# Side-chain swaps in an antibody Fv designed against a HigA2-like protein

The starting design is an antibody Fv modelled against a HigA2-like helix-turn-helix domain-containing protein from Nocardia.

Target sequence: MSALDLKVRLQFATAIWDRISELELSGVEAAARLGCGSTEITRIKQQKVEGFSVSKLCEWAEKLRLDVDVVFTGPSTDAHAERRHA

Starting design: VH: EVQLVQSGAEVKKPGDSLKISCKGSGYDVTKYFIGWVRQKPGKGLEWMGIIYPGNSNTRYSPSSLGQVSISVDKSISTAYLQWSSLKASDTAMYYCARPKGNDRRRWYRSPLKYWGQGTLVTVSS VL: QSVLTQPPSVSAAPGQKVTISCSGSNSNIGSNDVSWYQQLPETAPKLLIYENKYRPSGIPDRFSGSKSGTSATLGITGLQTGDEADYYCGTGDSSLKAMVFGTGTKVTVL

Co-folded model of the target and the binder:
């Protein structure tokens, strides 16, 4: 699994959990909404994403009515590291 | 456990002032809207308005605007509904209610999950 | 008075199914999610259905909801004497910037 793939999965898991919390869904309610088990909801909460494809996470985001836009911030450069040091 | 506990029943005369209360517990009161719903005798439910305790931002139904005041004292986790001069037509059961979830964009659109037990207000000569 | 219209009453024998309609407009049901509330005699309302069709934890699956266009429907199967109550639909109205409730339906178990 690439570093980018993992990063994307973690961002989806964070957003999905925040939305579950914002809608005040119990573990049972969230599992029913997403068509999954309570174990999967616990893994989302704990950011244990290795067992979830990006495609599955997208499906879940849609079921929670998350608006998702993909943004490319440009080429990877040392500029991000130098802003931290500048 | 989320709970909303309201003040006791009131018997009043036209022209009296009144302030009834709703105390929230079991959750962070500052992060969730709290609303008021009235039910006149033998009638249905009528949404009166809502307040966000975190910043006291308040909205009223058209029928309630200028007729009542909704406020909060977040230091004691308590919302209020207040009249300066009661009318006989104010006789009703008054419920406080909290939405399911804390999506601030959905303030009038969120379903009401938690309800107080109600405060019966009777206004008669 | 109310912008959401419901039948005044419905009735059926124990074990049967009832449906309750809720008729609104584009500014309310047509644009916003519907919730349903049960009010047992002498009690506060209780949320039965949110976002048109979902049940909060603890609501049995014999309660169901649906929405089409500017109308919503609550279904109750396996009707029990404990289901005798008033039932209200509710939704946001985007023109009023307020929540609105239906006129209410009394369910009687024969």
């Amino acid at each position: 699994m690439s570093a980018l793939d993992l990063k994307v999965r973690l961002q989806f898991a964070t957003a999905i959990w925040d939305r579950i919390s914002e809608l005040e869904l119990s573990g049972v309610e969230a599992a029913a909404r997403l068509g999954c088990g309570s174990t999967e909801i616990t893994r989302i909460k704990q950011q244990k994403v290795e067992g979830f494809s990006v495609s599955k996470l997208c499906e879940w985001a849609e079921k929670l009515r998350l608006d998702v836009d993909v943004v490319f911030t440009g080429p990877s450069t040392d500029a991000h590291a130098e802003r931290r040091h500048a | 456990e989320v709970q909303l506990v309201q003040s006791g029943a009131e018997v009043k005369k036209p022209g009296d002032s009144l302030k009834i209360s709703c105390k929230g517990s079991g959750y962070d009161v500052t992060k969730y809207f709290i609303g008021w719903v009235r039910q006149k005798p033998g009638k249905g439910l009528e949404w009166m308005g809502i307040i966000y305790p975190g910043n006291s931002n308040t909205r009223y139904s058209p029928s309630s605007l200028g007729q009542v005041s909704i406020s909060v004292d977040k230091s004691i986790s308590t919302a209020y509904l207040q009249w300066s001069s009661l009318k006989a037509s104010d006789t009703a059961m008054y419920y406080c209610a909290r939405p399911k979830g804390n999506d601030r964009r959905r303030w009038y659109r969120s379903p009401l999950k938690y309800w107080g037990q109600g405060t019966l207000v009777t206004v008669s000569s | 008075q109310s912008v959401l219209t419901q039948p005044p009453s419905v009735s059926a024998a124990p074990g049967q199914k009832v449906t309750i309609s809720c008729s609104g407009s584009n500014s309310n049901i047509g644009s916003n999610d519907v919730s349903w509330y049960q009010q047992l005699p002498e009690t506060a309302p209780k949320l039965l259905i949110y976002e048109n069709k979902y049940r909060p934890s603890g609501i049995p699956d014999r309660f169901s909801g649906s929405k089409s266009g500017t109308s919503a429907t609550l279904g109750i199967t396996g009707l029990q004497t404990g289901d005798e109550a008033d039932y209200y639909c509710g939704t946001g109205d985007s023109s009023l910037k307020a929540m609105v409730f239906g006129t209410g339906t009394k369910v009687t178990v024969l």

All structures and outcomes here are computed, and none has been tested in the laboratory. Binder residues carry H: (heavy chain) or L: (light chain), target residues have no prefix, and numbering is sequential along each chain.

The Fv sits across two target helices and the loop joining them. CDR-H3 meets the first helix and the loop, forming salt bridges from H:D103 to R19, H:R105 to E22 and H:R98 to E24. It also hydrogen-bonds to E22 and E24, while H:K100 pairs with E29 on the second helix.

The light chain covers that second helix, where L:Y54 rests against R33 and L:S57 hydrogen-bonds to E29 and the adjoining S26. L:Y50 lies against L25. L:E51 bridges R33 and the loop residue R65, which also pairs with L:D33.

Each candidate carries one swap and is compared with the working design, the best found up to that point.

## 1. L:Y54E

L:Y54E, in CDR-L2, brings a large predicted loss. The tyrosine ring lies against R33, and with glutamate the complex has no reliable modelled arrangement. An acid could in principle pair with arginine, but it probably cannot replace the broad surface of a ring.

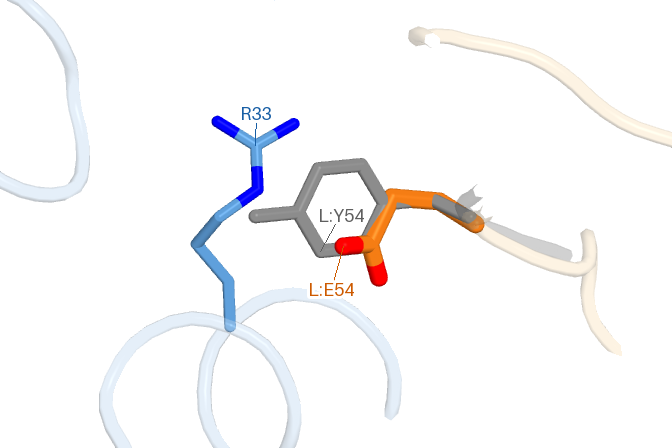
L:Y54E laid onto the earlier pose beside R33, with the old side chain gray, the new one orange and target residues blue. Only one of the repeated predictions is pictured each time, with dashes for its possible hydrogen bonds; the discussion ignores those that don't recur across predictions.

## 2. L:P56S

With L:P56S, also in CDR-L2, predicted affinity decreases. The proline only grazes E29, yet the serine variant cannot be placed with confidence. Proline restricts the backbone, so its role may be to hold neighbouring residues in position.

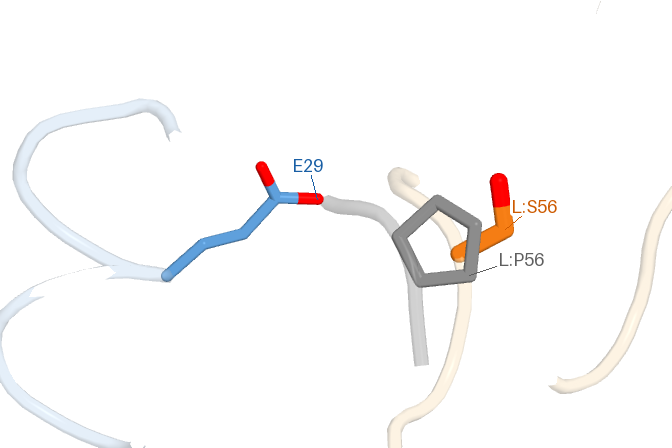
L:P56S with target residue E29.

## 3. L:D33W

The CDR-L1 swap L:D33W gives a much poorer predicted binder. Aspartate forms a salt bridge with R65, whereas tryptophan is bulky and uncharged. No dependable pose emerges, and either the missing charge or the added size could be responsible.

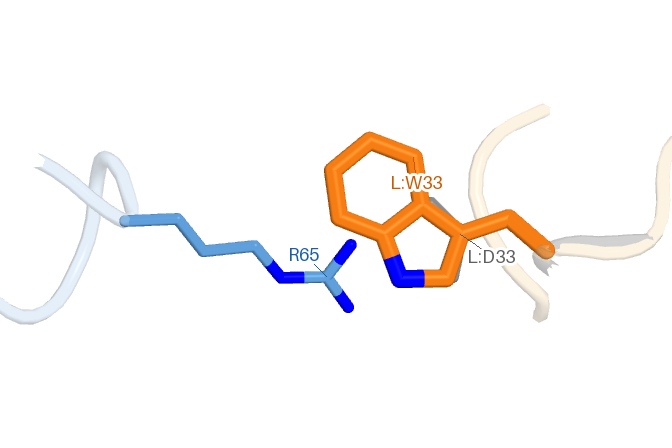
L:D33W overlaid on the earlier pose, next to R65.

## 4. H:S110G

For H:S110G, in CDR-H3, the predicted effect is positive. Neither residue makes a lasting contact with the target, so contacts do not explain the result. Glycine permits more backbone angles and may help the loop settle. The swap enters the working design.

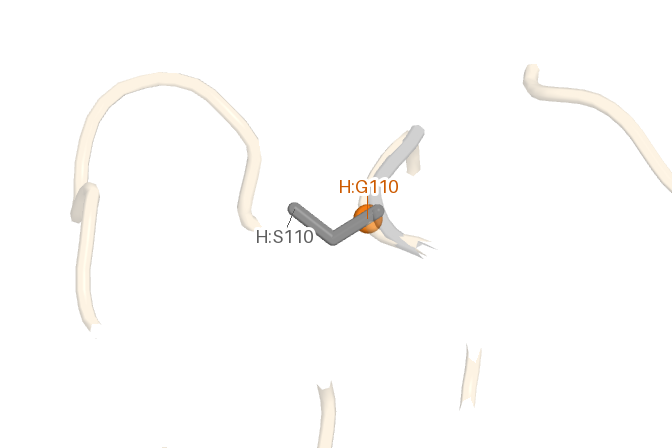
H:S110G, with no target residue near enough to be drawn.

## 5. L:D33P

L:D33P is predicted to diminish binding sharply. The carboxylate that pairs with R65 is gone, and the model finds no convincing placement. Proline may also distort CDR-L1, although the missing charge is what it shares with tryptophan.

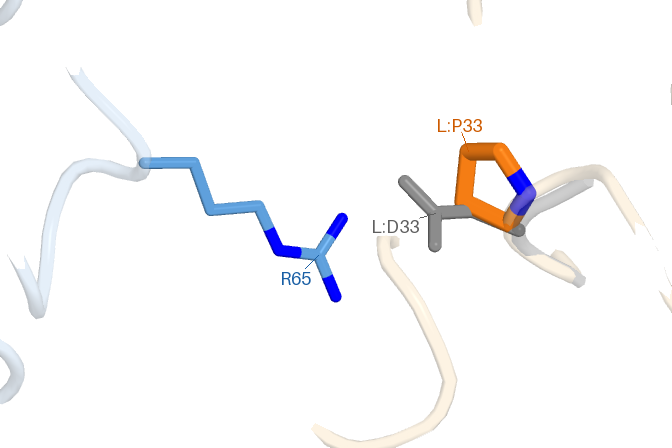
L:D33P superimposed on the earlier pose near R65.

## 6. H:Y32R

H:Y32R, in CDR-H1, yields a poorer predicted binder. Tyrosine only brushes E24, while arginine forms a salt bridge with it, so the contacts alone would suggest a gain. E24 already pairs with H:R98, however, and a second arginine may add little while giving up a ring that supports the binder's own loops.

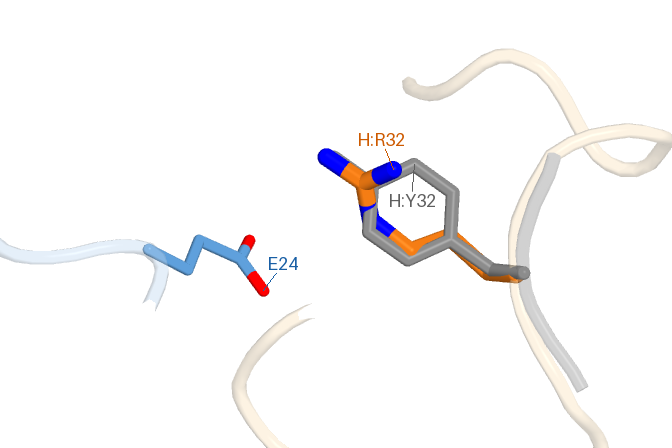
H:Y32R with target residue E24.

## 7. L:S57D

Predicted affinity increases with L:S57D in CDR-L2. Serine hydrogen-bonds to S26 and E29, and its backbone makes a further bond to E29. Aspartate keeps the S26 bond and the backbone bond, but now nestles against E29 in place of the side-chain bond, bringing like charges together.

Carboxylates often sit well at the start of a helix, which may outweigh the repulsion here. The working design now carries H:S110G and L:S57D.

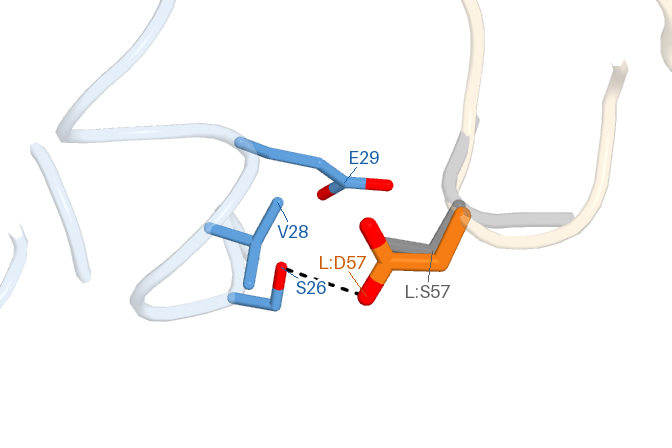
L:S57D among S26, V28 and E29.

## 8. L:D33Y

The predicted effect of L:D33Y is strongly negative. Tyrosine hydrogen-bonds to R65 and lies against it, and H:K100 picks up a contact with E24, but the salt bridge from this position is lost. Neutral contacts with R65 appear to be a poor substitute for an opposite charge.

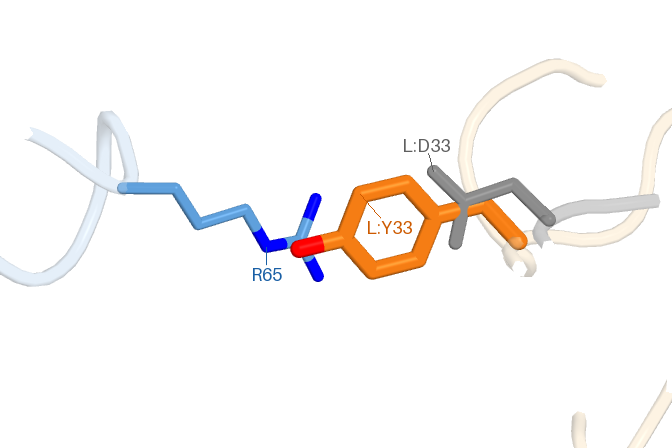
L:D33Y with target residue R65.

## 9. H:R106F

H:R106F, in CDR-H3, produces a predicted loss. Arginine sits near the like-charged R19, while phenylalanine removes that pairing and makes only glancing contact with L23. The neighbouring H:R105 also loses its salt bridge to E22, which may cost more than the relief of repulsion returns.

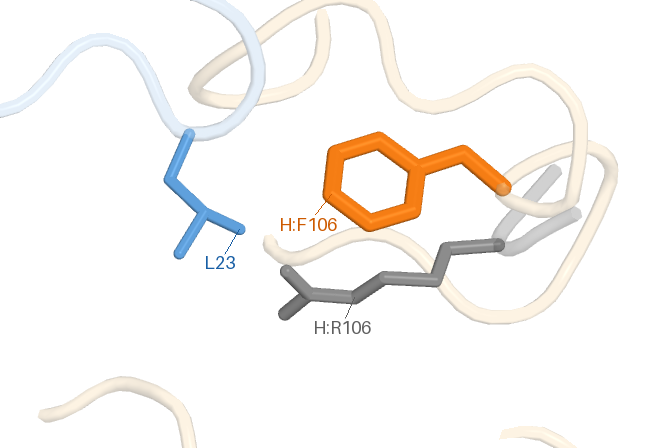
H:R106F beside L23.

## 10. H:R105G

The adjacent swap H:R105G is predicted to diminish binding. Arginine pairs with E22 while lying close to R19, and glycine has no persistent contact with the target. As in the previous candidate, the E22 salt bridge seems worth the nearby like charge.

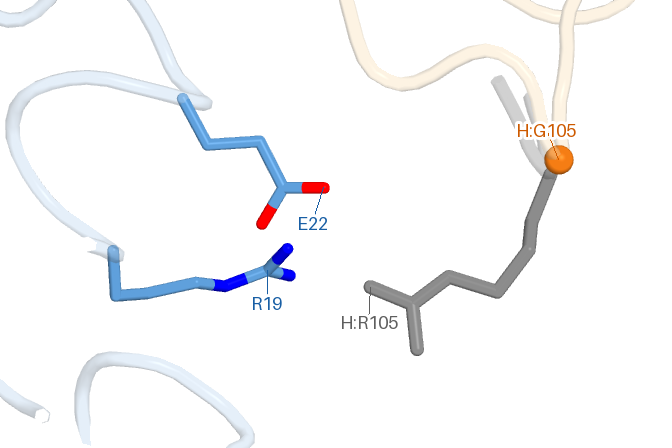
H:R105G with R19 and E22.

## 11. L:Y54F

Predicted affinity decreases steeply with L:Y54F. Phenylalanine rests against R33 just as tyrosine does, so the contacts do not account for the drop. Only the hydroxyl is removed, which suggests that a polar group on the ring, or the extra reach it provides, matters here.

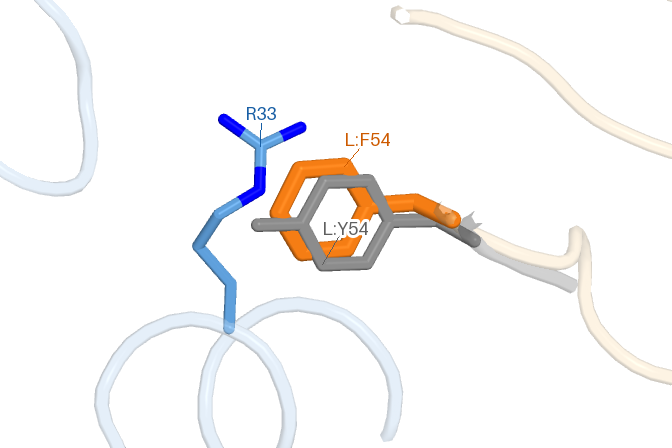
L:Y54F against R33.

## 12. H:R98N

H:R98N, at the base of CDR-H3, gives a far poorer predicted binder. Arginine forms a salt bridge with E24, and the asparagine variant has no trustworthy pose. Shorter and neutral, asparagine probably offers neither the reach nor the charge that suits this glutamate.

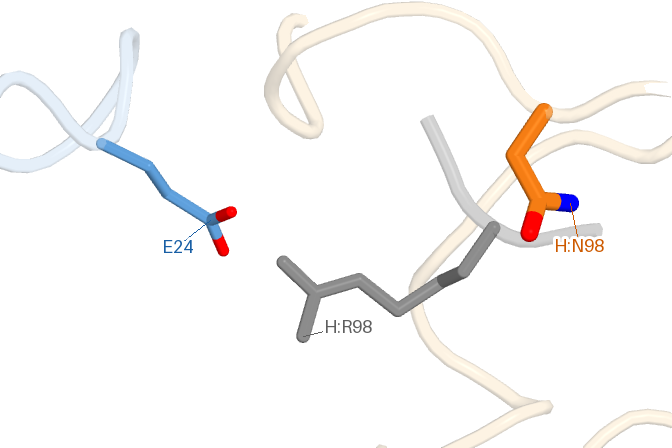
H:R98N with target residue E24.

## 13. H:G101R

A large predicted loss follows H:G101R in CDR-H3. Glycine hydrogen-bonds to E24 through its backbone, and with arginine the placement of the Fv becomes uncertain. Although acidic target residues are nearby, this close backbone approach probably leaves no room for a long side chain.

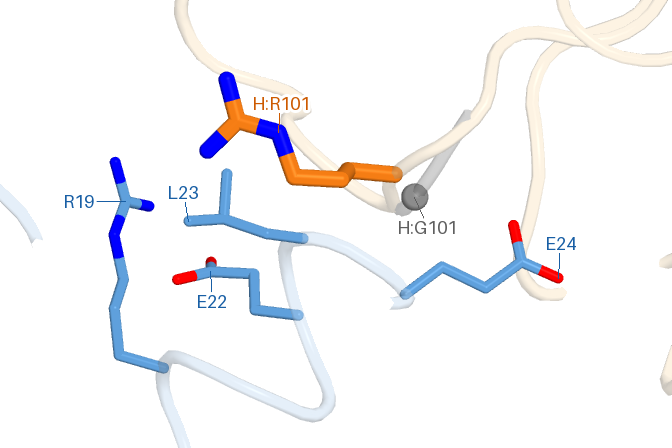
H:G101R laid onto the earlier pose, with R19, E22, L23 and E24.

## 14. L:Y54W

L:Y54W is predicted to boost binding. Tyrosine contacts R33, whereas the larger indole spreads over both A32 and R33. Tryptophan also has a polar group in its ring NH. Together with the glutamate and phenylalanine results, this suggests a preference for a large aromatic with some polarity. The swap joins H:S110G and L:S57D in the working design.

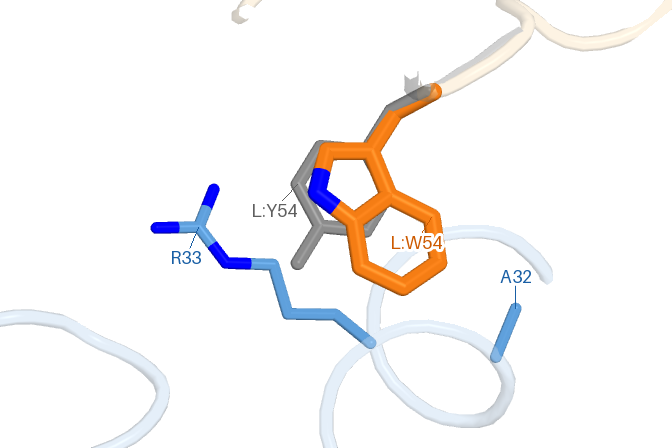
L:Y54W against A32 and R33.

## 15. H:D103W

For the CDR-H3 swap H:D103W, the predicted effect is strongly negative. Aspartate pairs with R19 and presses against the like-charged E22, while tryptophan leaves both and lies against L23. H:Y32 gains contact with E24, and H:R105 and H:R106 no longer sit near R19, hinting that the loop shifts. These changes apparently fail to offset the lost salt bridge.

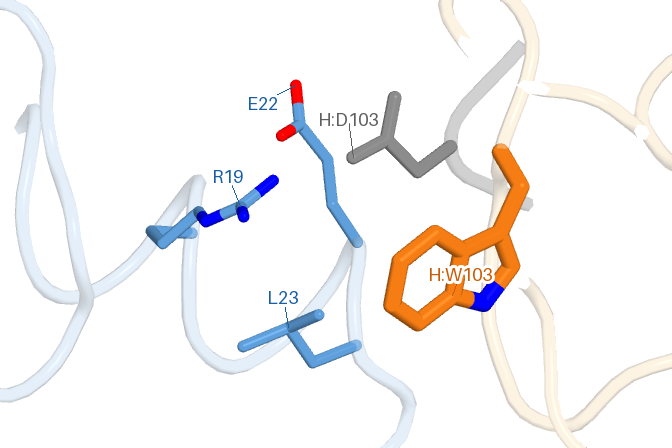
H:D103W with R19, E22 and L23.

## 16. H:P99R

With H:P99R, in CDR-H3, the candidate is a poorer predicted binder. Both residues make only marginal contact with E24, and arginine forms no salt bridge. The contacts leave the loss unexplained, though proline may stiffen the backbone between H:R98 and H:K100.

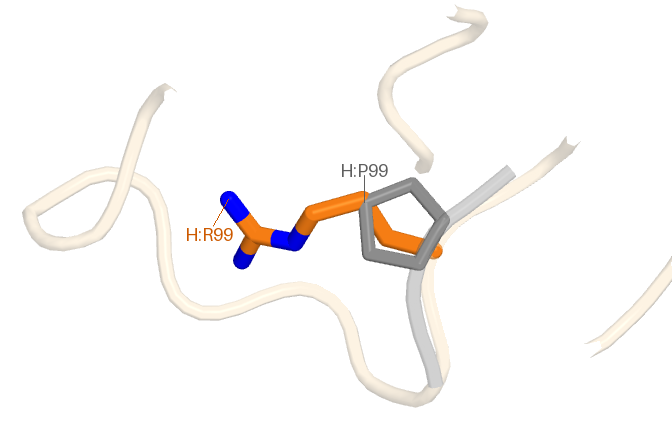
H:P99R, with no target residue within drawing range.

## 17. L:D33N

L:D33N results in a large predicted loss. Asparagine is close to aspartate in size and shape but cannot form the salt bridge to R65, and the model settles on no credible pose. This is the clearest sign that the missing charge, common to all four swaps here, underlies their losses.

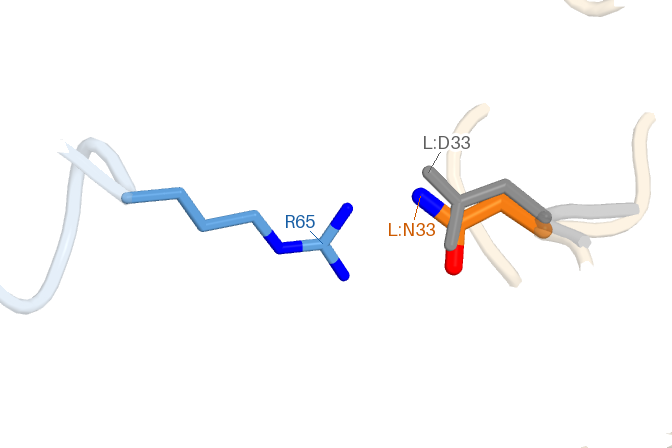
L:D33N overlaid on the earlier pose beside R65.

## The final design

The best design overall carries H:S110G, L:S57D and L:Y54W. It is a much better predicted binder than the start, and its interface is modelled with confidence, with all the original salt bridges in place.

Final design: VH: EVQLVQSGAEVKKPGDSLKISCKGSGYDVTKYFIGWVRQKPGKGLEWMGIIYPGNSNTRYSPSSLGQVSISVDKSISTAYLQWSSLKASDTAMYYCARPKGNDRRRWYRGPLKYWGQGTLVTVSS VL: QSVLTQPPSVSAAPGQKVTISCSGSNSNIGSNDVSWYQQLPETAPKLLIYENKWRPDGIPDRFSGSKSGTSATLGITGLQTGDEADYYCGTGDSSLKAMVFGTGTKVTVL

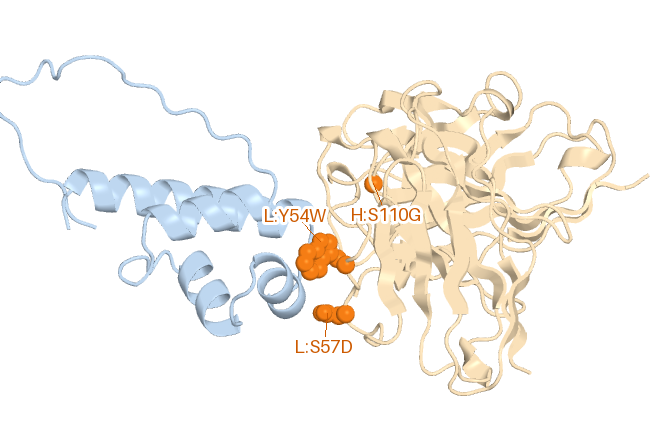
The whole final complex, with the target pale blue, the binder pale orange and the side chains that differ from the start as orange spheres.

## What the predictions favor against this target

The predictions favor charge pairing across the site: aspartate at L:33 for R65, aspartate at H:103 for R19, and arginine at H:98 for E24. Every neutral replacement tried at these positions causes a large predicted loss, while removing the arginine at H:105, which pairs with E22, costs less. H:K100, H:N102, L:Y50 and L:E51 also carry contacts, but their importance is untested.

On the second helix, the preference is for a large, partly polar aromatic at L:54, ideally tryptophan covering A32 and R33, and for aspartate over serine at L:57 beside S26. Backbone shape seems to matter too, with glycine favored at H:101 and H:110 and proline at H:99 and L:56.

The predictions argue against trading salt bridges for aromatic contacts, placing glutamate or phenylalanine at L:54, and adding arginine around E24 at H:32, H:99 or H:101. They also discourage removing a residue merely because it lies near a like charge, since H:D103, H:R105 and H:R106 all do, and each outperforms the replacement tried.